Student: The target is a DUF433 domain-containing protein from Bacteroidota, with this sequence: MQTLASYITVNPNIQFGKPVFKGTRVPVESLFWHLEKGISLNSFLEDFPSVAKNQAEAVIEWSAKHFAIPAIIEDETTIG

The starting nanobody, numbered sequentially along its chain, is: QVQLVESGGGLVQPGGSLRLSCAASGFTIKDYIMGWYRQAPGKQRELVARFISDRVSVYADSVKGRFTISGDNAKNTVYLQMNSLKPEDTAVYYCNAENVDGPADDDDGVYWGQGTQVTVSS

This is the structural model for those sequences.
Amino acid sequence: MQTLASYITVNPNIQFGKPVFKGTRVPVESLFWHLEKGISLNSFLEDFPSVAKNQAEAVIEWSAKHFAIPAIIEDETTIG
Amino acid sequence: QVQLVESGGGLVQPGGSLRLSCAASGFTIKDYIMGWYRQAPGKQRELVARFISDRVSVYADSVKGRFTISGDNAKNTVYLQMNSLKPEDTAVYYCNAENVDGPADDDDGVYWGQGTQVTVSS
């Protein structure tokens, strides 16, 4: 399994250092905010055509795998 | 050339409201993530709100429920409606535009306005 760094980057000159999809200026969090609103992955990709489908799918898969670990519950304080 | 011009700042009492405007020229706001940031004296510039798309906006926790970002594509302008203002909202508010069309190694896609002062004081 490739690391998350294969699909995202952090650059302080882009989005104030928020993670973006690698090779783009599009924030990774934008995918999740769109999904939360019920917007499909395909519709998100139409809004942000610089993002490849495999990049978005890889981020979703990585997230799912990390929710399968009991320690993620104990680490939620690092988000807030 | 790209230009962002903020307006609408001023002095207001706690609990009051202001609406900030950011008029953009040289680009179409729908092709950018537009945002509002603020900087109080002696502090780092911090995110207030981002207009990610016509369907998605994101806010700092400190302003959720009180501030609303919106866009008007016909006027090429982004707004920040600020309600229930508190003294801790006192800062210079900056409009920001970040191009999301280009590759990440293109560093000419980030633009700032000059700022507009908001002062919340009794």
């Amino acid at each position: 399994m490739q690391t998350l760094a294969s699909y995202i980057t952090v650059n302080p000159n882009i989005q104030f250092g928020k993670p973006v999809f690698k090779g783009t200026r599009v924030p990774v969090e934008s995918l999740f905010w769109h999904l939360e609103k019920g917007i499909s992955l395909n519709s998100f990709l139409e809004d942000f055509p610089s993002v490849a489908k495999n990049q978005a799918e890889a981020v979703i898969e990585w997230s799912a795998k990390h929710f399968a670990i009991p320690a993620i519950i104990e680490d939620e304080t690092t988000i807030g | 050339q790209v230009q962002l011009v903020e307006s609408g700042g001023g002095l207001v009492q706690p609990g009051g409201s202001l609406r900030l405007s950011c008029a953009a020229s040289g680009f179409t706001i729908k092709d950018y993530i537009m945002g509002w940031y603020r900087q109080a004296p002696g502090k780092q510039r911090e995110l207030v709100a981002r207009f990610i798309s016509d369907r998605v906006s994101v806010y700092a926790d400190s302003v959720k429920g009180r501030f609303t970002i919106s866009g008007d594509n016909a006027k090429n302008t982004v707004y920040l409606q600020m309600n229930s203002l508190k003294p801790e909202d006192t800062a210079v508010y900056y409009c920001n535009a970040e191009n999301v069309d280009g590759p990440a190694d293109d560093d000419d896609g980030v633009y700032w306005g000059q700022g507009t002062q908001v002062t919340v004081s009794s």

Tutor: All the structures and binding effects we discuss are inferred by computation, not observed in experiments.

Student: What does N99L+D107N do in the nanobody's CDR3?

Tutor: Predicted affinity is essentially unchanged. The mutations add a hydrophobic side chain and remove a negative charge, but neither this candidate nor the starting design has a reliable placement on the target. The start remains the baseline, the design to beat.

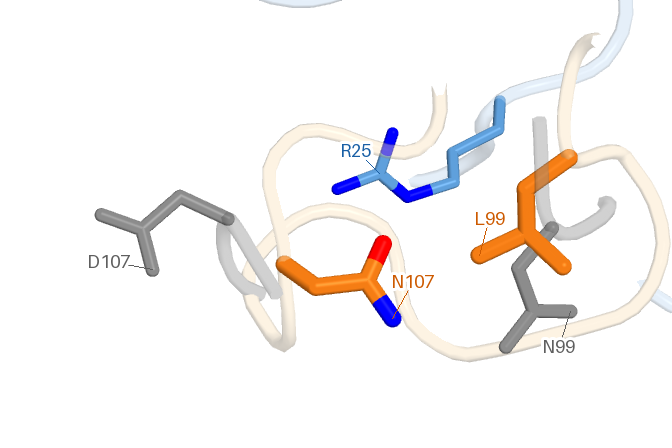
N99L+D107N is shown near target Arg25, with old side chains in gray, new ones in orange and target residues in blue. Here and below, any dashes link polar atoms that lie close in one sampled model; only those that persist from model to model count as bonds in the text.

Student: How about I33Q+P103Y?

Tutor: Again, predicted binding is about level. CDR1 gains a polar glutamine and CDR3 trades a rigid proline for an aromatic ring, yet the binding geometry stays uncertain. Neither mutation is kept.

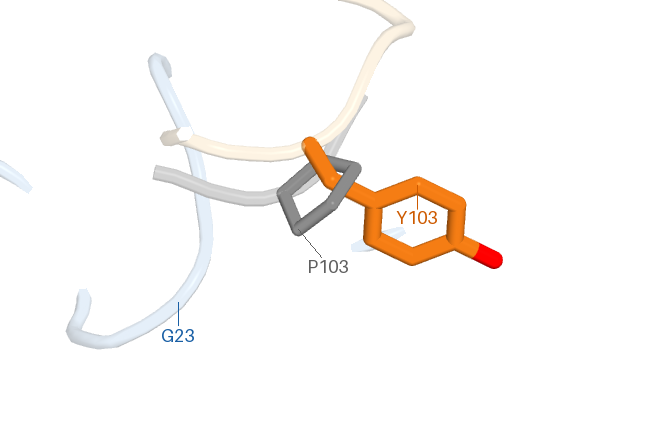
P103Y is shown with target Gly23.

Student: And P103N+D107W, both in CDR3?

Tutor: There is no appreciable change in predicted affinity. The baseline has no dependable contacts, whereas here binder Trp107 rests against target Asn13, and binder Asn103 grazes target Gly23 and Arg25. These contacts may be too peripheral to matter, and the baseline stands.

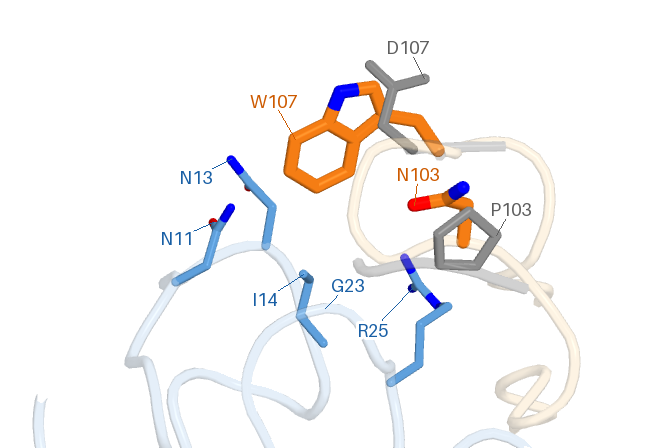
P103N+D107W is shown with target Asn11, Asn13, Ile14, Gly23 and Arg25.

Student: What happens with R55Y+V56L+G109D+V110I?

Tutor: The combination is predicted to impair binding, so it is dropped. It removes a positive charge in CDR2, replaces a flexible glycine with an acid in CDR3 and enlarges a valine in each loop. With no trustworthy pose before or after, contacts cannot tell us which mutation hurts.

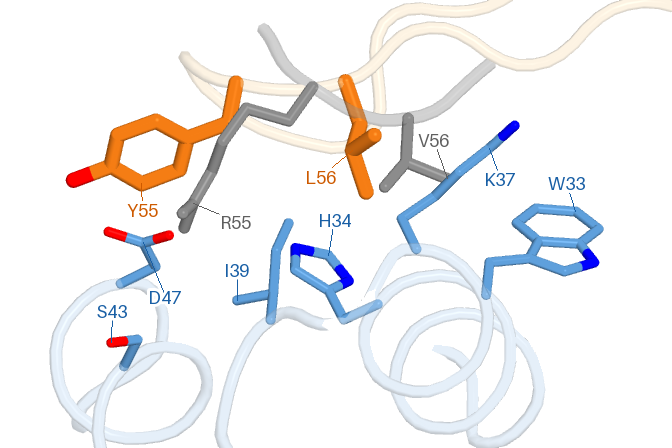
R55Y and V56L are shown with target Trp33, His34, Lys37, Ile39, Ser43 and Asp47.

Student: What about P103K+A104V in CDR3?

Tutor: Predicted affinity holds roughly steady. Binder Val104 now nestles against target Ile14, Gly23 and Thr24, while binder Lys103 only brushes target Arg25, an unpromising partner for another positive charge. The added contact brings no clear advantage, so the baseline stays.

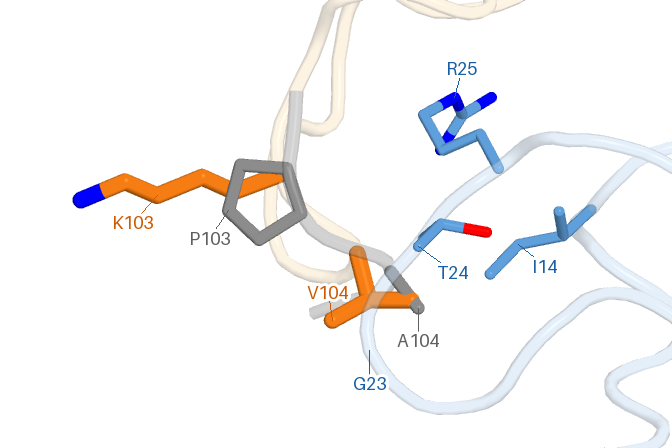
P103K+A104V is shown with target Ile14, Gly23, Thr24 and Arg25.

Student: How does I33F+E98Y fare?

Tutor: It makes little difference to predicted binding. Aromatic rings in CDR1 and CDR3 offer more surface to bury, but the nanobody still finds no well-defined position. Both mutations are set aside.

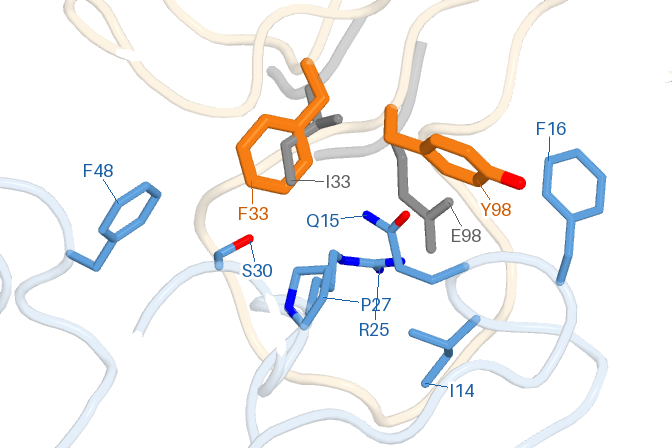
I33F+E98Y is shown with target residues including Gln15, Phe16, Arg25, Pro27 and Phe48.

Student: And I52L+V56P in CDR2?

Tutor: Predicted affinity decreases, and we stay with the start. Proline restricts the backbone and could distort the loop, but that is conjecture, since both poses are uncertain and position 52 changes too.

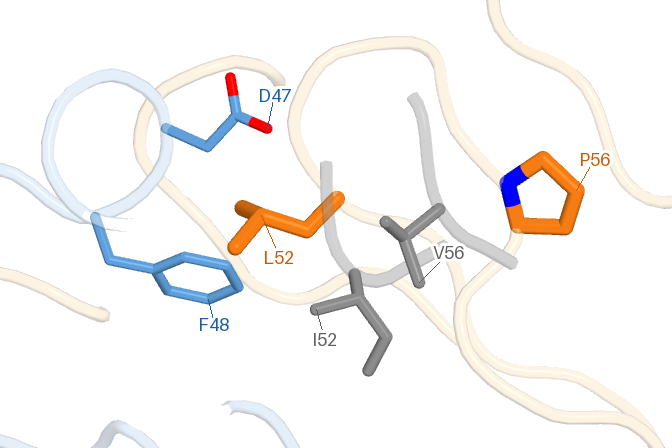
I52L+V56P is shown near target Asp47 and Phe48, with the old binder laid onto the new pose.

Student: What comes of I33M+E98D?

Tutor: This pair is predicted to improve binding, and it becomes the baseline. Where the start had no settled pose, binder Met33 in CDR1 now lies against target Pro27 and Phe48. Binder Asp98 in CDR3 hydrogen-bonds to target Gln15 and forms a salt bridge with target Arg25.

A flexible, nonpolar methionine can mold itself to those rings, perhaps better than branched isoleucine, and a short acid suits the nearby arginine. The mutations arrive together, though, so neither gets sole credit.

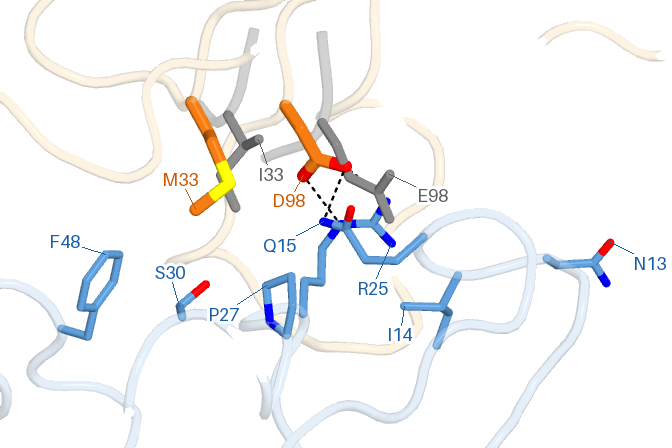
I33M+E98D is shown with target residues including Gln15, Arg25, Pro27 and Phe48.

Student: What does R55Y do by itself on this baseline?

Tutor: It lowers predicted affinity. Binder Arg55 in CDR2 leans on target Ile39, hydrogen-bonds to Ser43 and makes a salt bridge with Asp47. Tyrosine preserves only the Ile39 contact. Since nothing else is mutated, the likely cause is losing the long, charged side chain that serves both polar partners. Arg55 stays.

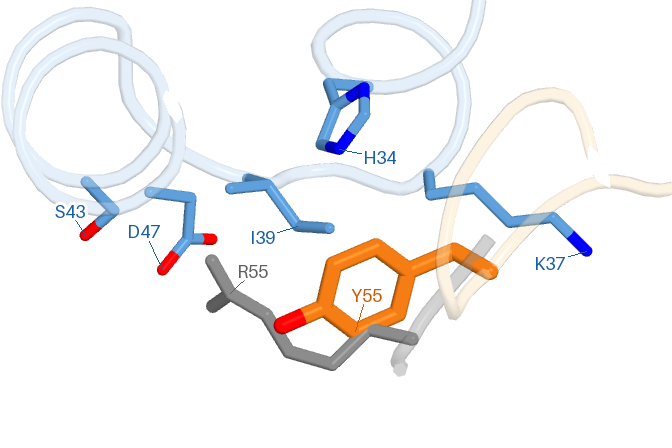
R55Y is shown with target His34, Lys37, Ile39, Ser43 and Asp47.

Student: What about R55H+A104K?

Tutor: Binding is predicted to be impaired, so both are discarded. Binder His55, shorter than arginine and usually neutral, still meets target Ile39 but loses Ser43 and Asp47. In CDR3, binder Ala104 fits against target Gly23 and Thr24 and hydrogen-bonds through its backbone to Arg25, whereas Lys104 makes no lasting contact. A long, positive side chain may be unwelcome there, although either mutation could account for the decrease.

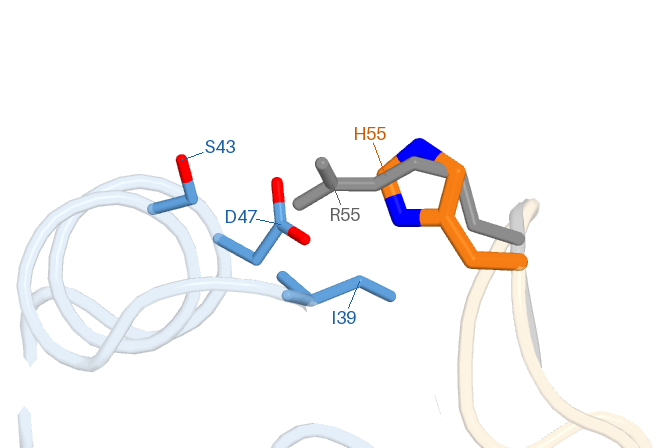
R55H is shown with target Ile39, Ser43 and Asp47.

Student: How does D98E+V100T turn out?

Tutor: Predicted affinity decreases, leaving the baseline in place. Binder Glu98 retains the salt bridge to target Arg25, but its hydrogen bond shifts to the backbone of Gln15, a residue it also presses against.

Binder Val100 touches target Arg25, Val26 and Phe48. Threonine keeps the Val26 and Phe48 contacts and adds a backbone hydrogen bond to target Ser50, while binder Asp101 loses its own bond to that serine. A hydroxyl may suit this nonpolar patch poorly, or the longer acid may shift CDR3. This candidate cannot separate those explanations.

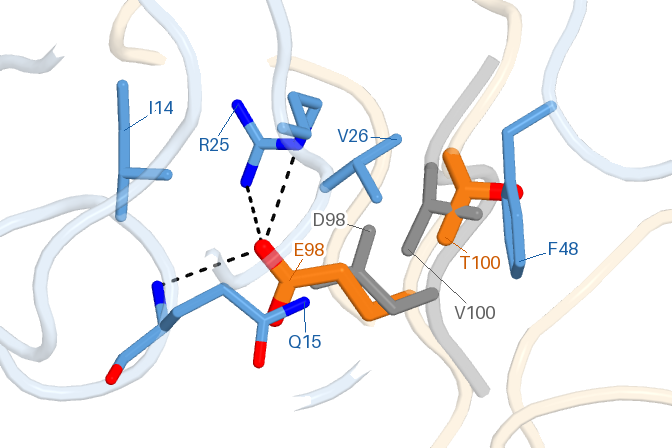
D98E+V100T is shown with target Ile14, Gln15, Arg25, Val26 and Phe48.

Student: And D101Q alone?

Tutor: Predicted affinity increases, so Gln101 joins the baseline. Like the aspartate, it sits against target Phe48 and Pro49 and hydrogen-bonds to Ser50, and it adds a bond to the Ser50 backbone. Glutamine is longer, uncharged and able to donate as well as accept hydrogen bonds, which plausibly suits a spot beside nonpolar rings and near target Asp47. The predicted gain comes even though binder Val100 slips away from target Arg25 and Val26.

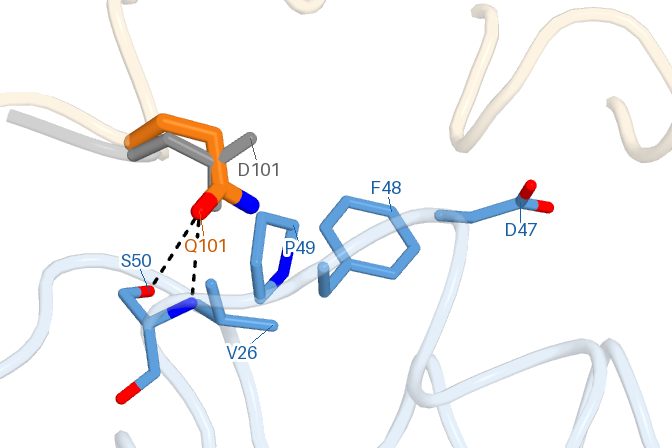
D101Q is shown with target Val26, Asp47, Phe48, Pro49 and Ser50.

Student: What is the effect of I52H+N99R?

Tutor: Together they are predicted to improve binding, and both are carried forward. In CDR2, binder Ile52 touches target Ser30 and His34. Histidine instead lies along Glu29, Ser30 and Trp33 of that helix and hydrogen-bonds to Ser30, so its polar ring seems to suit this mixed surface.

In CDR3, binder Asn99 scarcely reaches target Arg25, while Arg99 lies against it and makes a backbone hydrogen bond to it. That brings like charges together, a cost the closer fit may offset. Nearby, binder Asp98 switches its hydrogen bond to the backbone of target Gln15, binder Val100 regains target Val26, and binder Gln101 leaves target Phe48 and Pro49. We cannot say which mutation drives the gain.

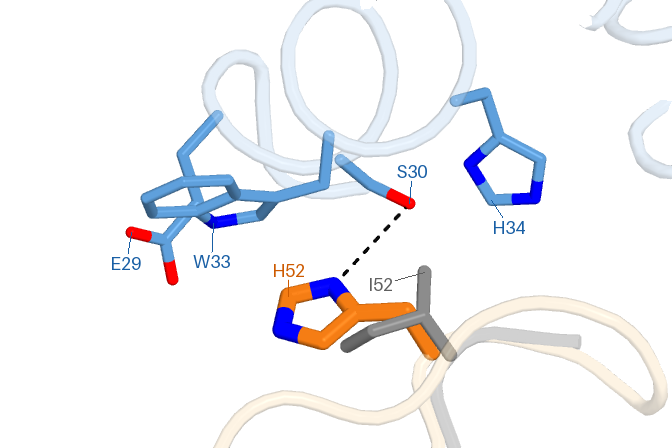
I52H is shown with target Glu29, Ser30, Trp33 and His34.

Student: What about R50K+S57A+D107S+D108N?

Tutor: With these, predicted affinity increases, and the set becomes the baseline. In CDR2, binder Arg50 hydrogen-bonds to target Gln15 but sits close to the positive target Lys18. Lysine keeps the bond without that close approach, which may ease repulsion.

Binder positions 57, 107 and 108 have no persistent target contact before or after. Still, binder Asp106 now touches and hydrogen-bonds to target Asn13, and binder Gly109 gains a backbone hydrogen bond to target Arg25. Removing the neighboring acids might let CDR3 settle differently, but no mutation here is isolated.

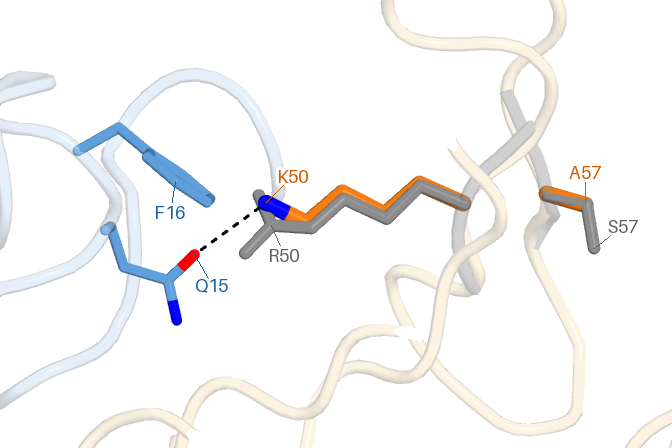
R50K and S57A are shown with target Gln15 and Phe16.

Student: How does R55S+V58L+Q101I+A104H compare?

Tutor: Predicted affinity decreases sharply, and the candidate is dropped. It no longer has a reliable pose, so we can only consider what it disturbs. Serine lacks the reach and charge that link binder Arg55 to target Ile39, Ser43 and Asp47. Isoleucine has no polar group to replace binder Gln101, which by now hydrogen-bonds to the Asp47 backbone. Larger residues might also crowd the places where binder Val58 meets target Trp33 and binder Ala104 meets target Gly23 and Thr24.

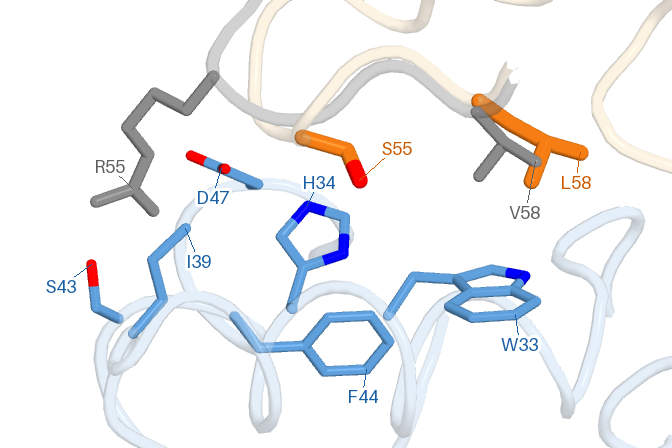
R55S+V58L is shown with target residues including Trp33, Ile39, Ser43 and Asp47, with the candidate laid onto the earlier design's pose.

Student: And H52R+R55M?

Tutor: This is predicted to impair binding severely, so the baseline is retained. The pose again becomes uncertain. Arginine may fit poorly where binder His52 meets target Glu29, Ser30 and Trp33. Methionine resembles the nonpolar stem of binder Arg55 but cannot form its salt bridge to target Asp47. Every candidate that replaces Arg55 has lower predicted affinity, though only R55Y is tested alone.

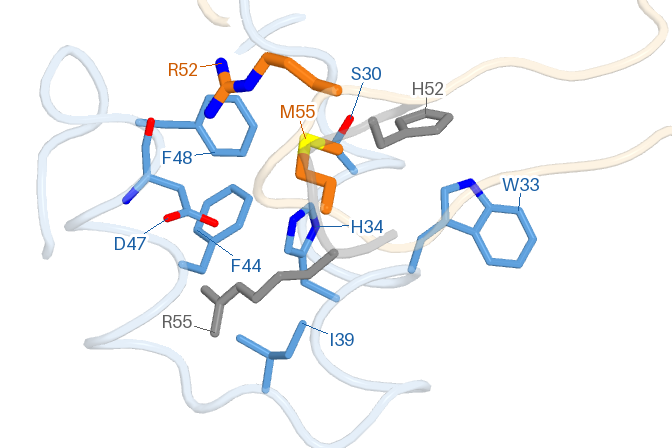
H52R+R55M is shown with target residues including Ser30, Trp33, Ile39 and Asp47, with the candidate laid onto the earlier design's pose.

Student: Which design is best overall?

Tutor: The one carrying I33M+R50K+I52H+S57A+E98D+N99R+D101Q+D107S+D108N. Its predicted affinity is far above that of the start, and its interface is modelled with confidence. Its sequence is: QVQLVESGGGLVQPGGSLRLSCAASGFTIKDYMMGWYRQAPGKQRELVAKFHSDRVAVYADSVKGRFTISGDNAKNTVYLQMNSLKPEDTAVYYCNADRVQGPADDSNGVYWGQGTQVTVSS

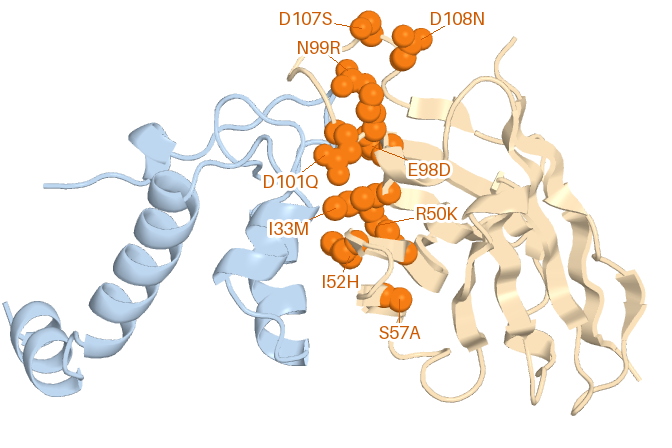
The final complex is shown with the target in pale blue, the binder in pale orange and side chains that differ from the start as orange spheres.

Student: So what does this target want from a binder?

Tutor: Along the target's helices, the predictions favor arginine at binder position 55, reaching Ile39, Ser43 and Asp47. They also favor a polar ring at binder position 52, beside target Ser30 and Trp33, with binder Ser53 bonding to target His34 and binder Val56 and Val58 covering target Trp33.

Around target Val26, Pro27 and Phe48, they favor nonpolar side chains such as binder Met33 and Val100, with a neutral hydrogen-bonding glutamine at binder position 101. Framework Tyr37 and Trp112 lie against target Phe16, though these are never varied.

At the target's loops, the favored arrangement has binder Asp98 pairing with Arg25 and Gln15, binder Lys50 also bonding to Gln15, and a small residue at binder position 104 beside Gly23 and Thr24. The CDR3 backbone holds target Arg25 from positions 99, 105 and 109.

The predictions argue most clearly against replacing binder Arg55. More tentatively, because these mutations come in combinations, they discourage a polar residue at binder position 100 and a long or bulky one at 104.